# A minibinder against ribulose-phosphate 3-epimerase

The starting design is a 64-residue helical minibinder that rests its second and third helices mainly against loops of ribulose-phosphate 3-epimerase. Nothing here is assayed: structures and binding effects are all model predictions.

Target sequence: MRPLIAPSVLASDFANLQSEVEMLNTSQADWLHIDIMDGRFVPNISFGFPVMQAIKKHAQKPMDVHLMIVEPELYIEQFRAAGADVISVHIEACNHLHRTIQQIKATGAKAGVAVNPHTSVSLLDDIIADLDLVCLMSVNPGFGGQKFIENTYRKTEALKNLILQRNSQALIEIDGGVNQQNARALLDSGADVLVAGSFVFSAQDPIATIANLKNVLK

Starting design: MTDEEFDRAMEEAFADADFEAVNELMAEMTEESRHEVFAAFMIGEKSALEKVREIRRRREAAAQ

Folding the sequences together gives this model.
Amino acid sequence: MRPLIAPSVLASDFANLQSEVEMLNTSQADWLHIDIMDGRFVPNISFGFPVMQAIKKHAQKPMDVHLMIVEPELYIEQFRAAGADVISVHIEACNHLHRTIQQIKATGAKAGVAVNPHTSVSLLDDIIADLDLVCLMSVNPGFGGQKFIENTYRKTEALKNLILQRNSQALIEIDGGVNQQNARALLDSGADVLVAGSFVFSAQDPIATIANLKNVLK
Amino acid sequence: MTDEEFDRAMEEAFADADFEAVNELMAEMTEESRHEVFAAFMIGEKSALEKVREIRRRREAAAQ
Repeated sequence: MRPLIAPSVLASDFANLQSEVEMLNTSQADWLHIDIMDGRFVPNISFGFPVMQAIKKHAQKPMDVHLMIVEPELYIEQFRAAGADVISVHIEACNHLHRTIQQIKATGAKAGVAVNPHTSVSLLDDIIADLDLVCLMSVNPGFGGQKFIENTYRKTEALKNLILQRNSQALIEIDGGVNQQNARALLDSGADVLVAGSFVFSAQDPIATIANLKNVLK
Repeated sequence: MTDEEFDRAMEEAFADADFEAVNELMAEMTEESRHEVFAAFMIGEKSALEKVREIRRRREAAAQ
């Protein structure tokens, strides 16, 4: 199966945000991956609703919103209103994950859960059937440019087996350090969606780079 | 950096969505203060800038 490709807009040139989004619209990218950082769950902040609204104005593809924030339940309806088509919360930030997933679904958005490198996918055993997406962090959240964490392959396989065992419809997303060299092994391990930031936006030809990732199995 | 220079730099960084610059300008803030700025930014850019000025005033008061 060809992967879904979700370029991380955080790695784009925000001085030229409209042209960056228009480039993604013309590419083989499937989703726009939007990273929200709150300075507390991770030590940096990123763009909030004003920047999301600017992206939404030009985007022709779904917005895949990844919330690296504490107390995400306080903001879900606002993120949906700002254009989120998929809303992923970190399991590590949710004392009441099941309730928060139902809250996301109630807005009409697809509901996702992100999992830090140290967190076992077995914690999803009782909720996986309610999820549309699981985002495995293959780097520690909050910083770009990190090296891919090799244990991600084992976690991806374990998660795929859990999804099959529970008859879940969840897709597996990989976020962090994805490039042409690890993409095939990730798909072989069961990944469905590949998030790529600097690999795409620092490339000489981002459109061709996205196409190469999309077609990595050929 | 003067308060006026800091305010202008922060205003420009938010307007340009230059989060590297925002985070560099906030490097001396506590984790809680950074989160307060984020929460204010969820309302809007103006609220974020007002929150930054408030945090700096609190820091000045505590230093005396």

The binder's helix 2 covers target Phe14 and the stretch from Asn44 to Phe47. Helix 3 runs from target Arg40, past Ile36 and Met37, to Phe49 and Phe79. Each round mutates the incumbent, the best design so far, and is judged against it.

## The target loop from Gly39 to Ile45

Round 1 changes Arg34 to Phe, and the predicted binding call is a loss. In helix 3, the arginine hydrogen-bonds to the backbone of target Gly39 and Pro43. The mutant cannot be placed reliably, plausibly because a phenyl ring has no donors to offer that backbone.

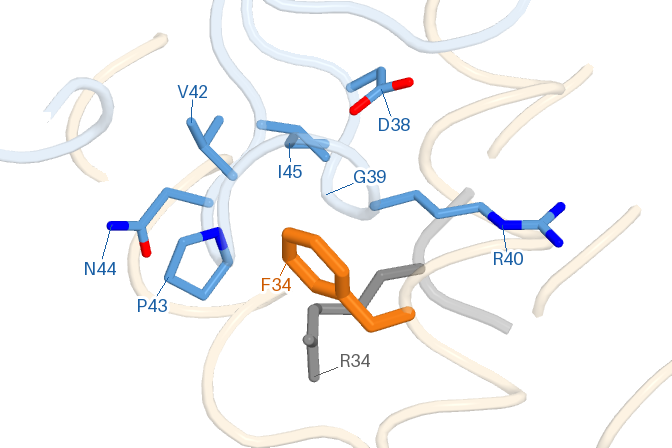
Arg34 to Phe, overlaid on the earlier pose, with the old side chain gray, the new one orange, and target residues including Gly39 and Pro43 blue. In every panel, a dashed line is a polar contact in that particular model; only those that persist from model to model count as bonds in the text.

Round 2, in summary: Asn23 to His, with predicted binding heading downward. This helix 2 asparagine lies against target Asn44 and hydrogen-bonds to the Ile45 backbone. The mutant's placement is uncertain; histidine can form hydrogen bonds, but perhaps not in this geometry.

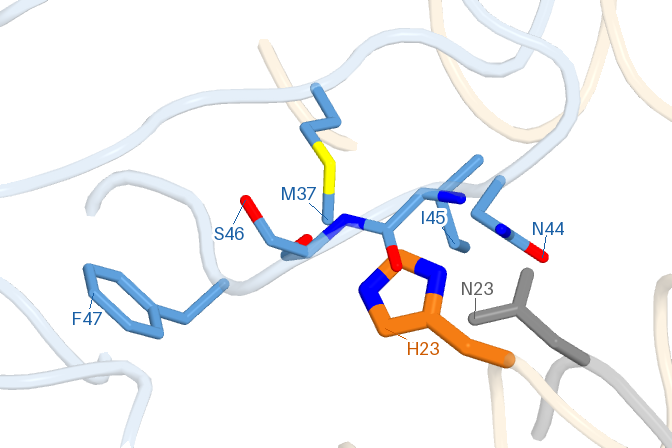
Asn23 to His, overlaid on the earlier pose beside target Asn44 and Ile45.

Round 3 takes Glu31 to Pro, and honestly, the modelled mutant looks like an improvement. Both residues touch target Arg40. Target Ile45 gains contact with binder Val37 and Phe38 while losing Val22. Proline often suits a helix's first turn and may steady the start of helix 3. Pro31 carries forward.

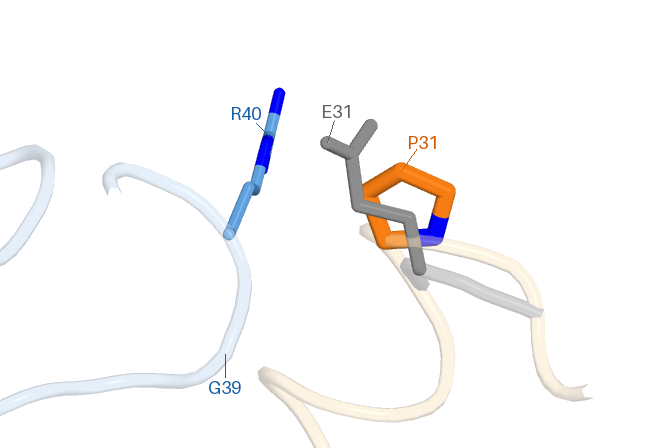
Glu31 to Pro beside target Gly39 and Arg40.

Round 4 is the entry for Pro31 to Ile; relative to the incumbent, predicted binding deteriorates sharply. Proline rests on target Arg40, whereas the mutant has no dependable pose. A nonpolar side chain alone seems insufficient here.

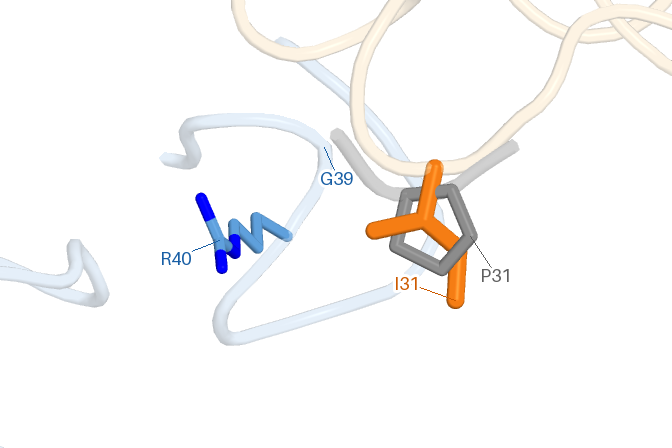
Pro31 to Ile beside target Gly39 and Arg40.

## The surface around target Phe14 and Phe47

Round 5 changes Phe19 to Ala, and the computed binding call is a large loss. In the incumbent, this helix 2 ring meets target Phe14, Ser46 and Val51. A methyl group probably leaves that largely nonpolar patch uncovered, and no convincing complex emerges.

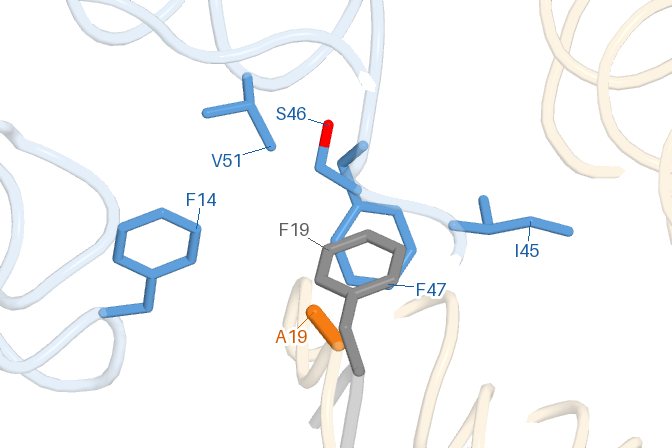
Phe19 to Ala near target Phe14, Ser46 and Val51.

Round 6, in summary: Phe41 to Leu, with predicted binding heading upward. The helix 3 ring lies on target Gly48, while leucine only grazes Ile45 through Gly48 and Pro50. Target Ile45 regains binder Val22 and loses Val37 and Phe38. These contacts do not explain the gain. Leu41 joins the incumbent.

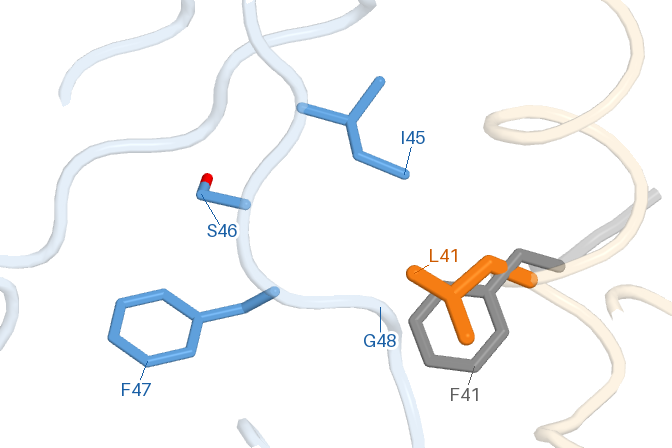
Phe41 to Leu along target Ile45 through Gly48.

Round 7 combines His35 to Thr with Leu41 to Phe, and the prediction looks like a long step backward. Binder His35 hydrogen-bonds to target Asp38 and leans on Arg40, which threonine may be too short to do. However, the mutant is not placed reliably and also undoes round 6, so the cost of threonine alone is unknown.

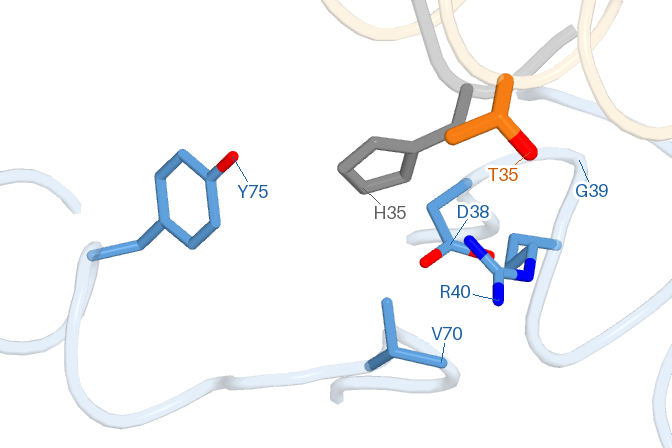
His35 to Thr, overlaid on the earlier pose near target Asp38 and Arg40.

Round 8 is the entry for Ala17 to Leu; modelled binding improves on the incumbent. From a binder loop, alanine reaches only target Phe14, while leucine also reaches Val51. Binder Leu41 settles against target Phe47, and a salt bridge from binder Glu32 to target Arg40 drops out. Added nonpolar burial plausibly outweighs that loss. Leu17 is kept.

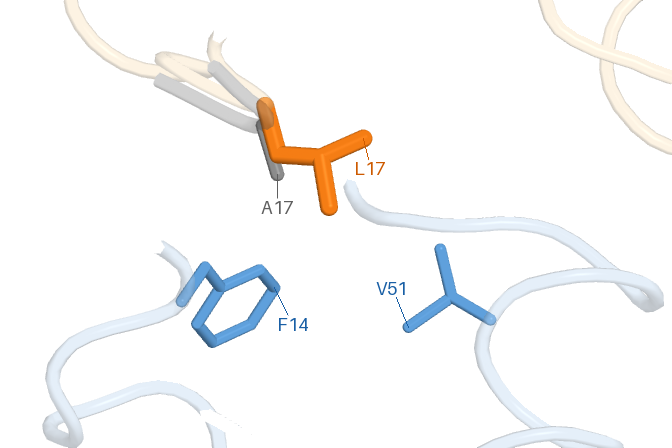
Ala17 to Leu with target Phe14 and Val51.

## The patches on either side of target Ile45

Round 9 changes Phe38 to Asn, and the predicted binding call is a heavy loss. From the middle of helix 3, the ring contacts target Ile36, Met37, Asp38, Ile69 and Tyr75. The mutant has no trustworthy pose; a small polar amide is presumably a poor match for this mostly hydrophobic pocket.

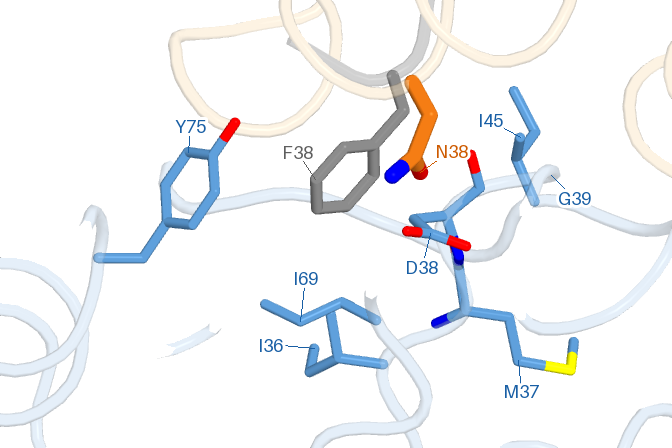
Phe38 to Asn, overlaid on the earlier pose among target Ile36, Met37, Ile69 and Tyr75.

Round 10, in summary: Phe19 to Gln, with expected binding heading steeply downward. The incumbent's ring sits against target Phe14, Ser46 and Phe47, and the mutant's position is unresolved. Glutamine is longer than alanine, so reach without a nonpolar face appears inadequate.

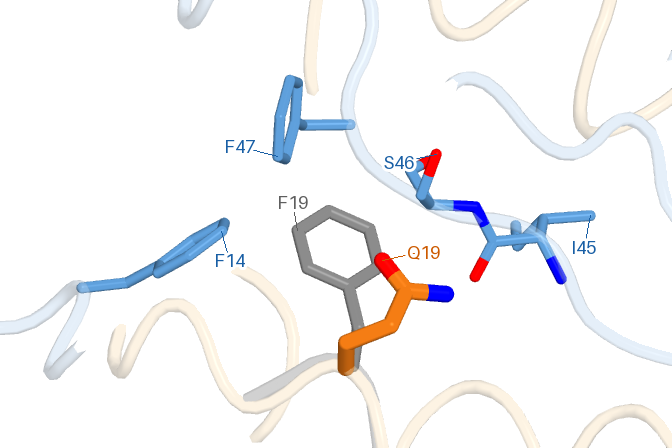
Phe19 to Gln, overlaid on the earlier pose near target Phe14 and Phe47.

Round 11 takes Phe38 to Tyr, and frankly, the modelled mutant looks like a major step backward. Only a hydroxyl is added to the ring beside target Ile36 and Ile69, yet the complex becomes uncertain. Together with the asparagine result, this suggests a snug pocket with little tolerance for polar groups.

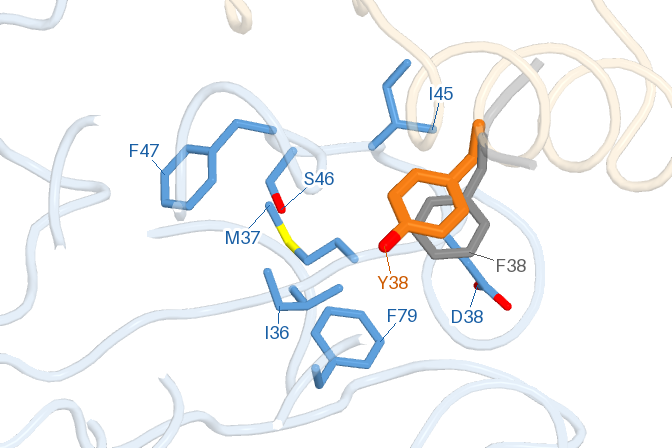
Phe38 to Tyr with target Ile36, Met37, Phe47 and Phe79.

Round 12 is the entry for Met26 to Ala; against the incumbent, computed binding deteriorates greatly. Methionine reaches from helix 2 to target Ile45, while alanine makes no lasting contact. Binder Val37 picks up Ile45, but binder Phe38 and Leu41 lose target Tyr75 and Phe47, respectively. The long side chain may both cover Ile45 and help seat helix 3.

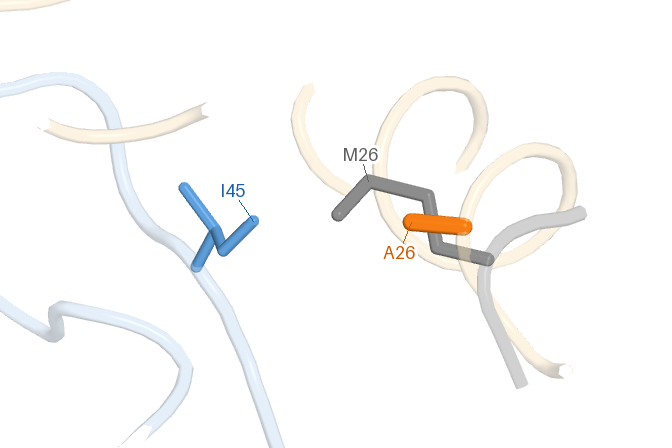
Met26 to Ala beside target Ile45.

Round 13 pairs Phe19 to Arg with Ala39 to Val, and the predicted binding call is a large loss. Binder Phe19 covers target Phe14 and Phe47, whereas Ala39 in helix 3 merely brushes target Tyr75. No reliable pose results. The other mutations at position 19 make losing the ring a likely cause, though neither change is isolated.

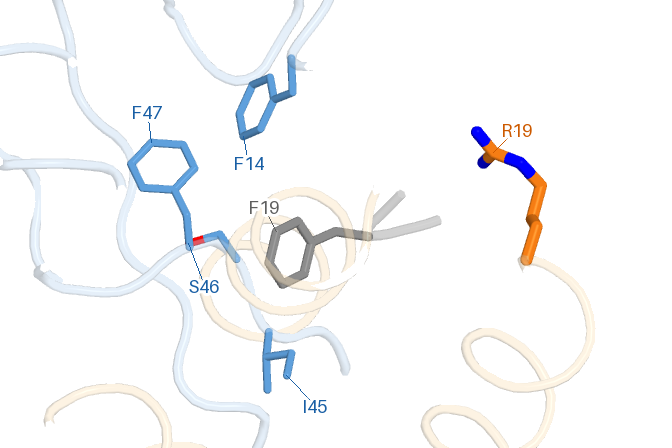
Phe19 to Arg, overlaid on the earlier pose near target Phe14 and Phe47.

## The target backbone from Gly39 to Pro50

Round 14, in summary: Arg34 to Asn, with modelled binding heading far downward. Asparagine keeps the hydrogen bond to the backbone of target Gly39 but loses Pro43 entirely. Binder Val37 also replaces Val22 on target Ile45. Read alongside round 1, this suggests the position needs both length and hydrogen-bond donors.

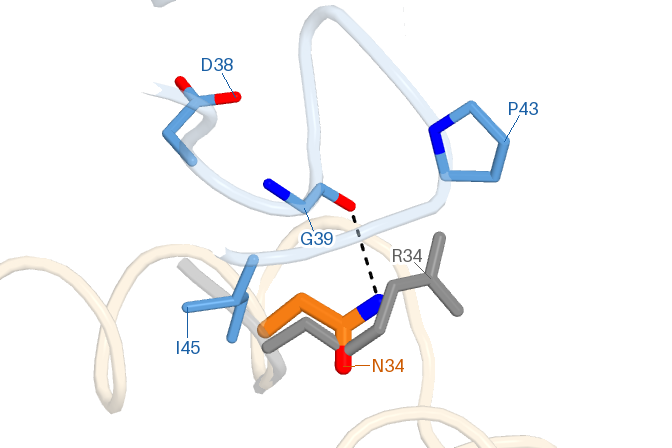
Arg34 to Asn with target Gly39 and Pro43.

Round 15 combines Met42 to Leu with Gly44 to Asp, and the prediction looks like an improvement. In helix 3, Leu42 keeps target Phe49 and Phe79, trades Gly48 for Tyr75, and adds a main-chain hydrogen bond to the Phe49 backbone. Binder Phe38 gives up Tyr75. Binder loop position 44 only skims target Pro50, before and after. Leucine may seat the helix better, but the mutations are not tested separately. Both carry forward.

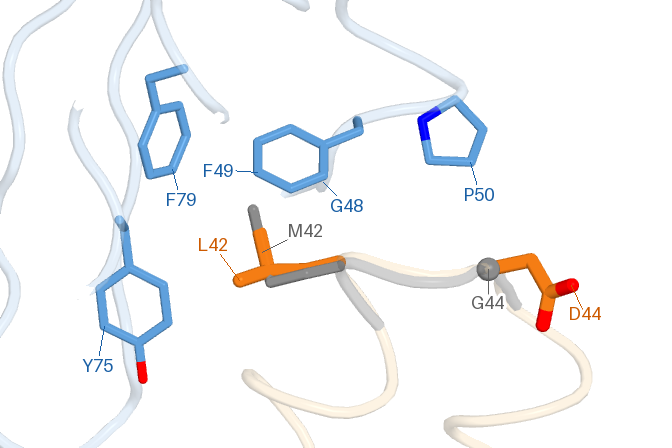
Met42 to Leu and Gly44 to Asp near target Phe49, Pro50, Tyr75 and Phe79.

Round 16 is the entry for Asn23 to Asp; relative to the incumbent, predicted binding deteriorates severely. Asparagine hydrogen-bonds to the backbone of target Ile45, and the mutant has no well-defined placement. Aspartate keeps the shape but swaps a donor for a charge. With histidine also disfavored, the neutral amide itself seems to matter.

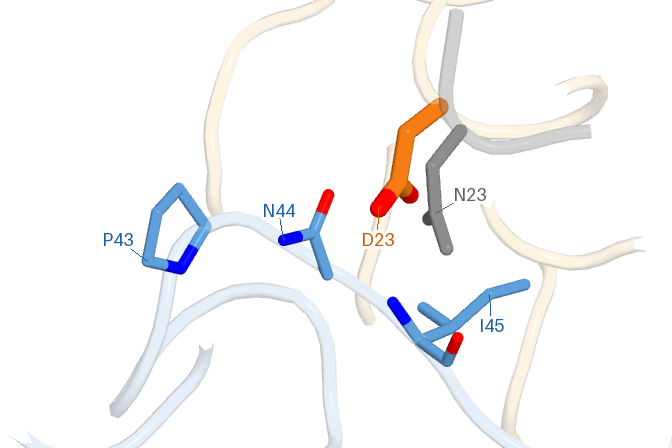
Asn23 to Asp, overlaid on the earlier pose beside target Asn44 and Ile45.

Round 17 changes Pro31 to Gly, and the computed binding call is a large loss. Proline contacts target Arg40, while the glycine mutant cannot be positioned with confidence. Glutamate, isoleucine and glycine all trail proline, consistent with a benefit from its constrained backbone.

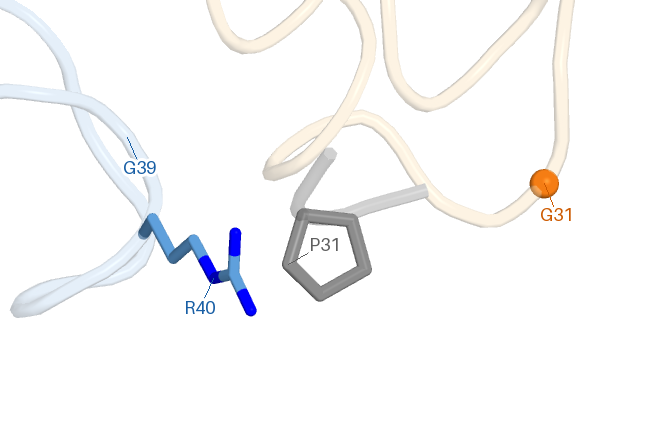
Pro31 to Gly beside target Gly39 and Arg40.

## The whole interface

The best design is the round 15 variant, which carries Leu17, Pro31, Leu41, Leu42 and Asp44. It is predicted to bind far better than the start, with a confidently modelled interface.

Final design: MTDEEFDRAMEEAFADLDFEAVNELMAEMTPESRHEVFAALLIDEKSALEKVREIRRRREAAAQ

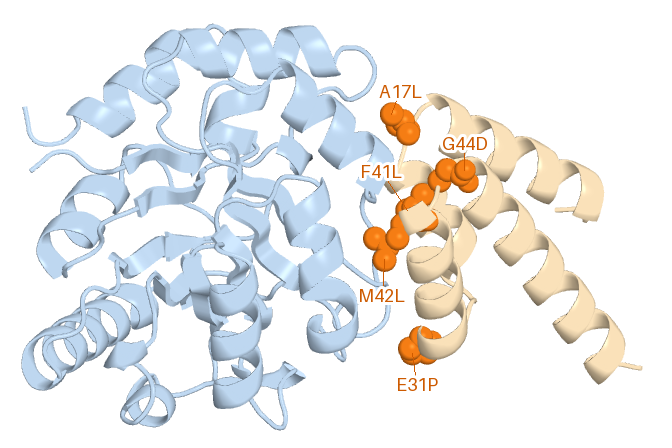
The final complex, with the target pale blue, the binder pale orange, and side chains that differ from the start as orange spheres.

The predictions favor nonpolar cover across this site. Binder Phe19 and Leu17 share target Phe14, Met26 lies on target Ile45 alongside Val22 and Leu41, and Phe38 occupies the pocket by target Ile36, Met37 and Ile69. Binder Leu42 meets target Phe49, Tyr75 and Phe79, although its benefit is seen only together with Asp44.

They also favor specific polar partners for the target's loop backbone: Asn23 for target Ile45, and the long Arg34 for target Gly39 and Pro43. Binder His35 pairs with target Asp38, though it is never tested alone. Beside target Arg40, proline is preferred at binder position 31, and neighboring Glu32 forms a salt bridge in the final model.

The modelled results argue against small or polar replacements for Phe19, polar groups at position 38, trimming Met26, and exchanging Asn23, Pro31 or Arg34. Extra bulk is not always favored, since leucine outranks phenylalanine at position 41. Nor is resemblance a safe guide: Phe38 to Tyr and Asn23 to Asp both bring large predicted losses.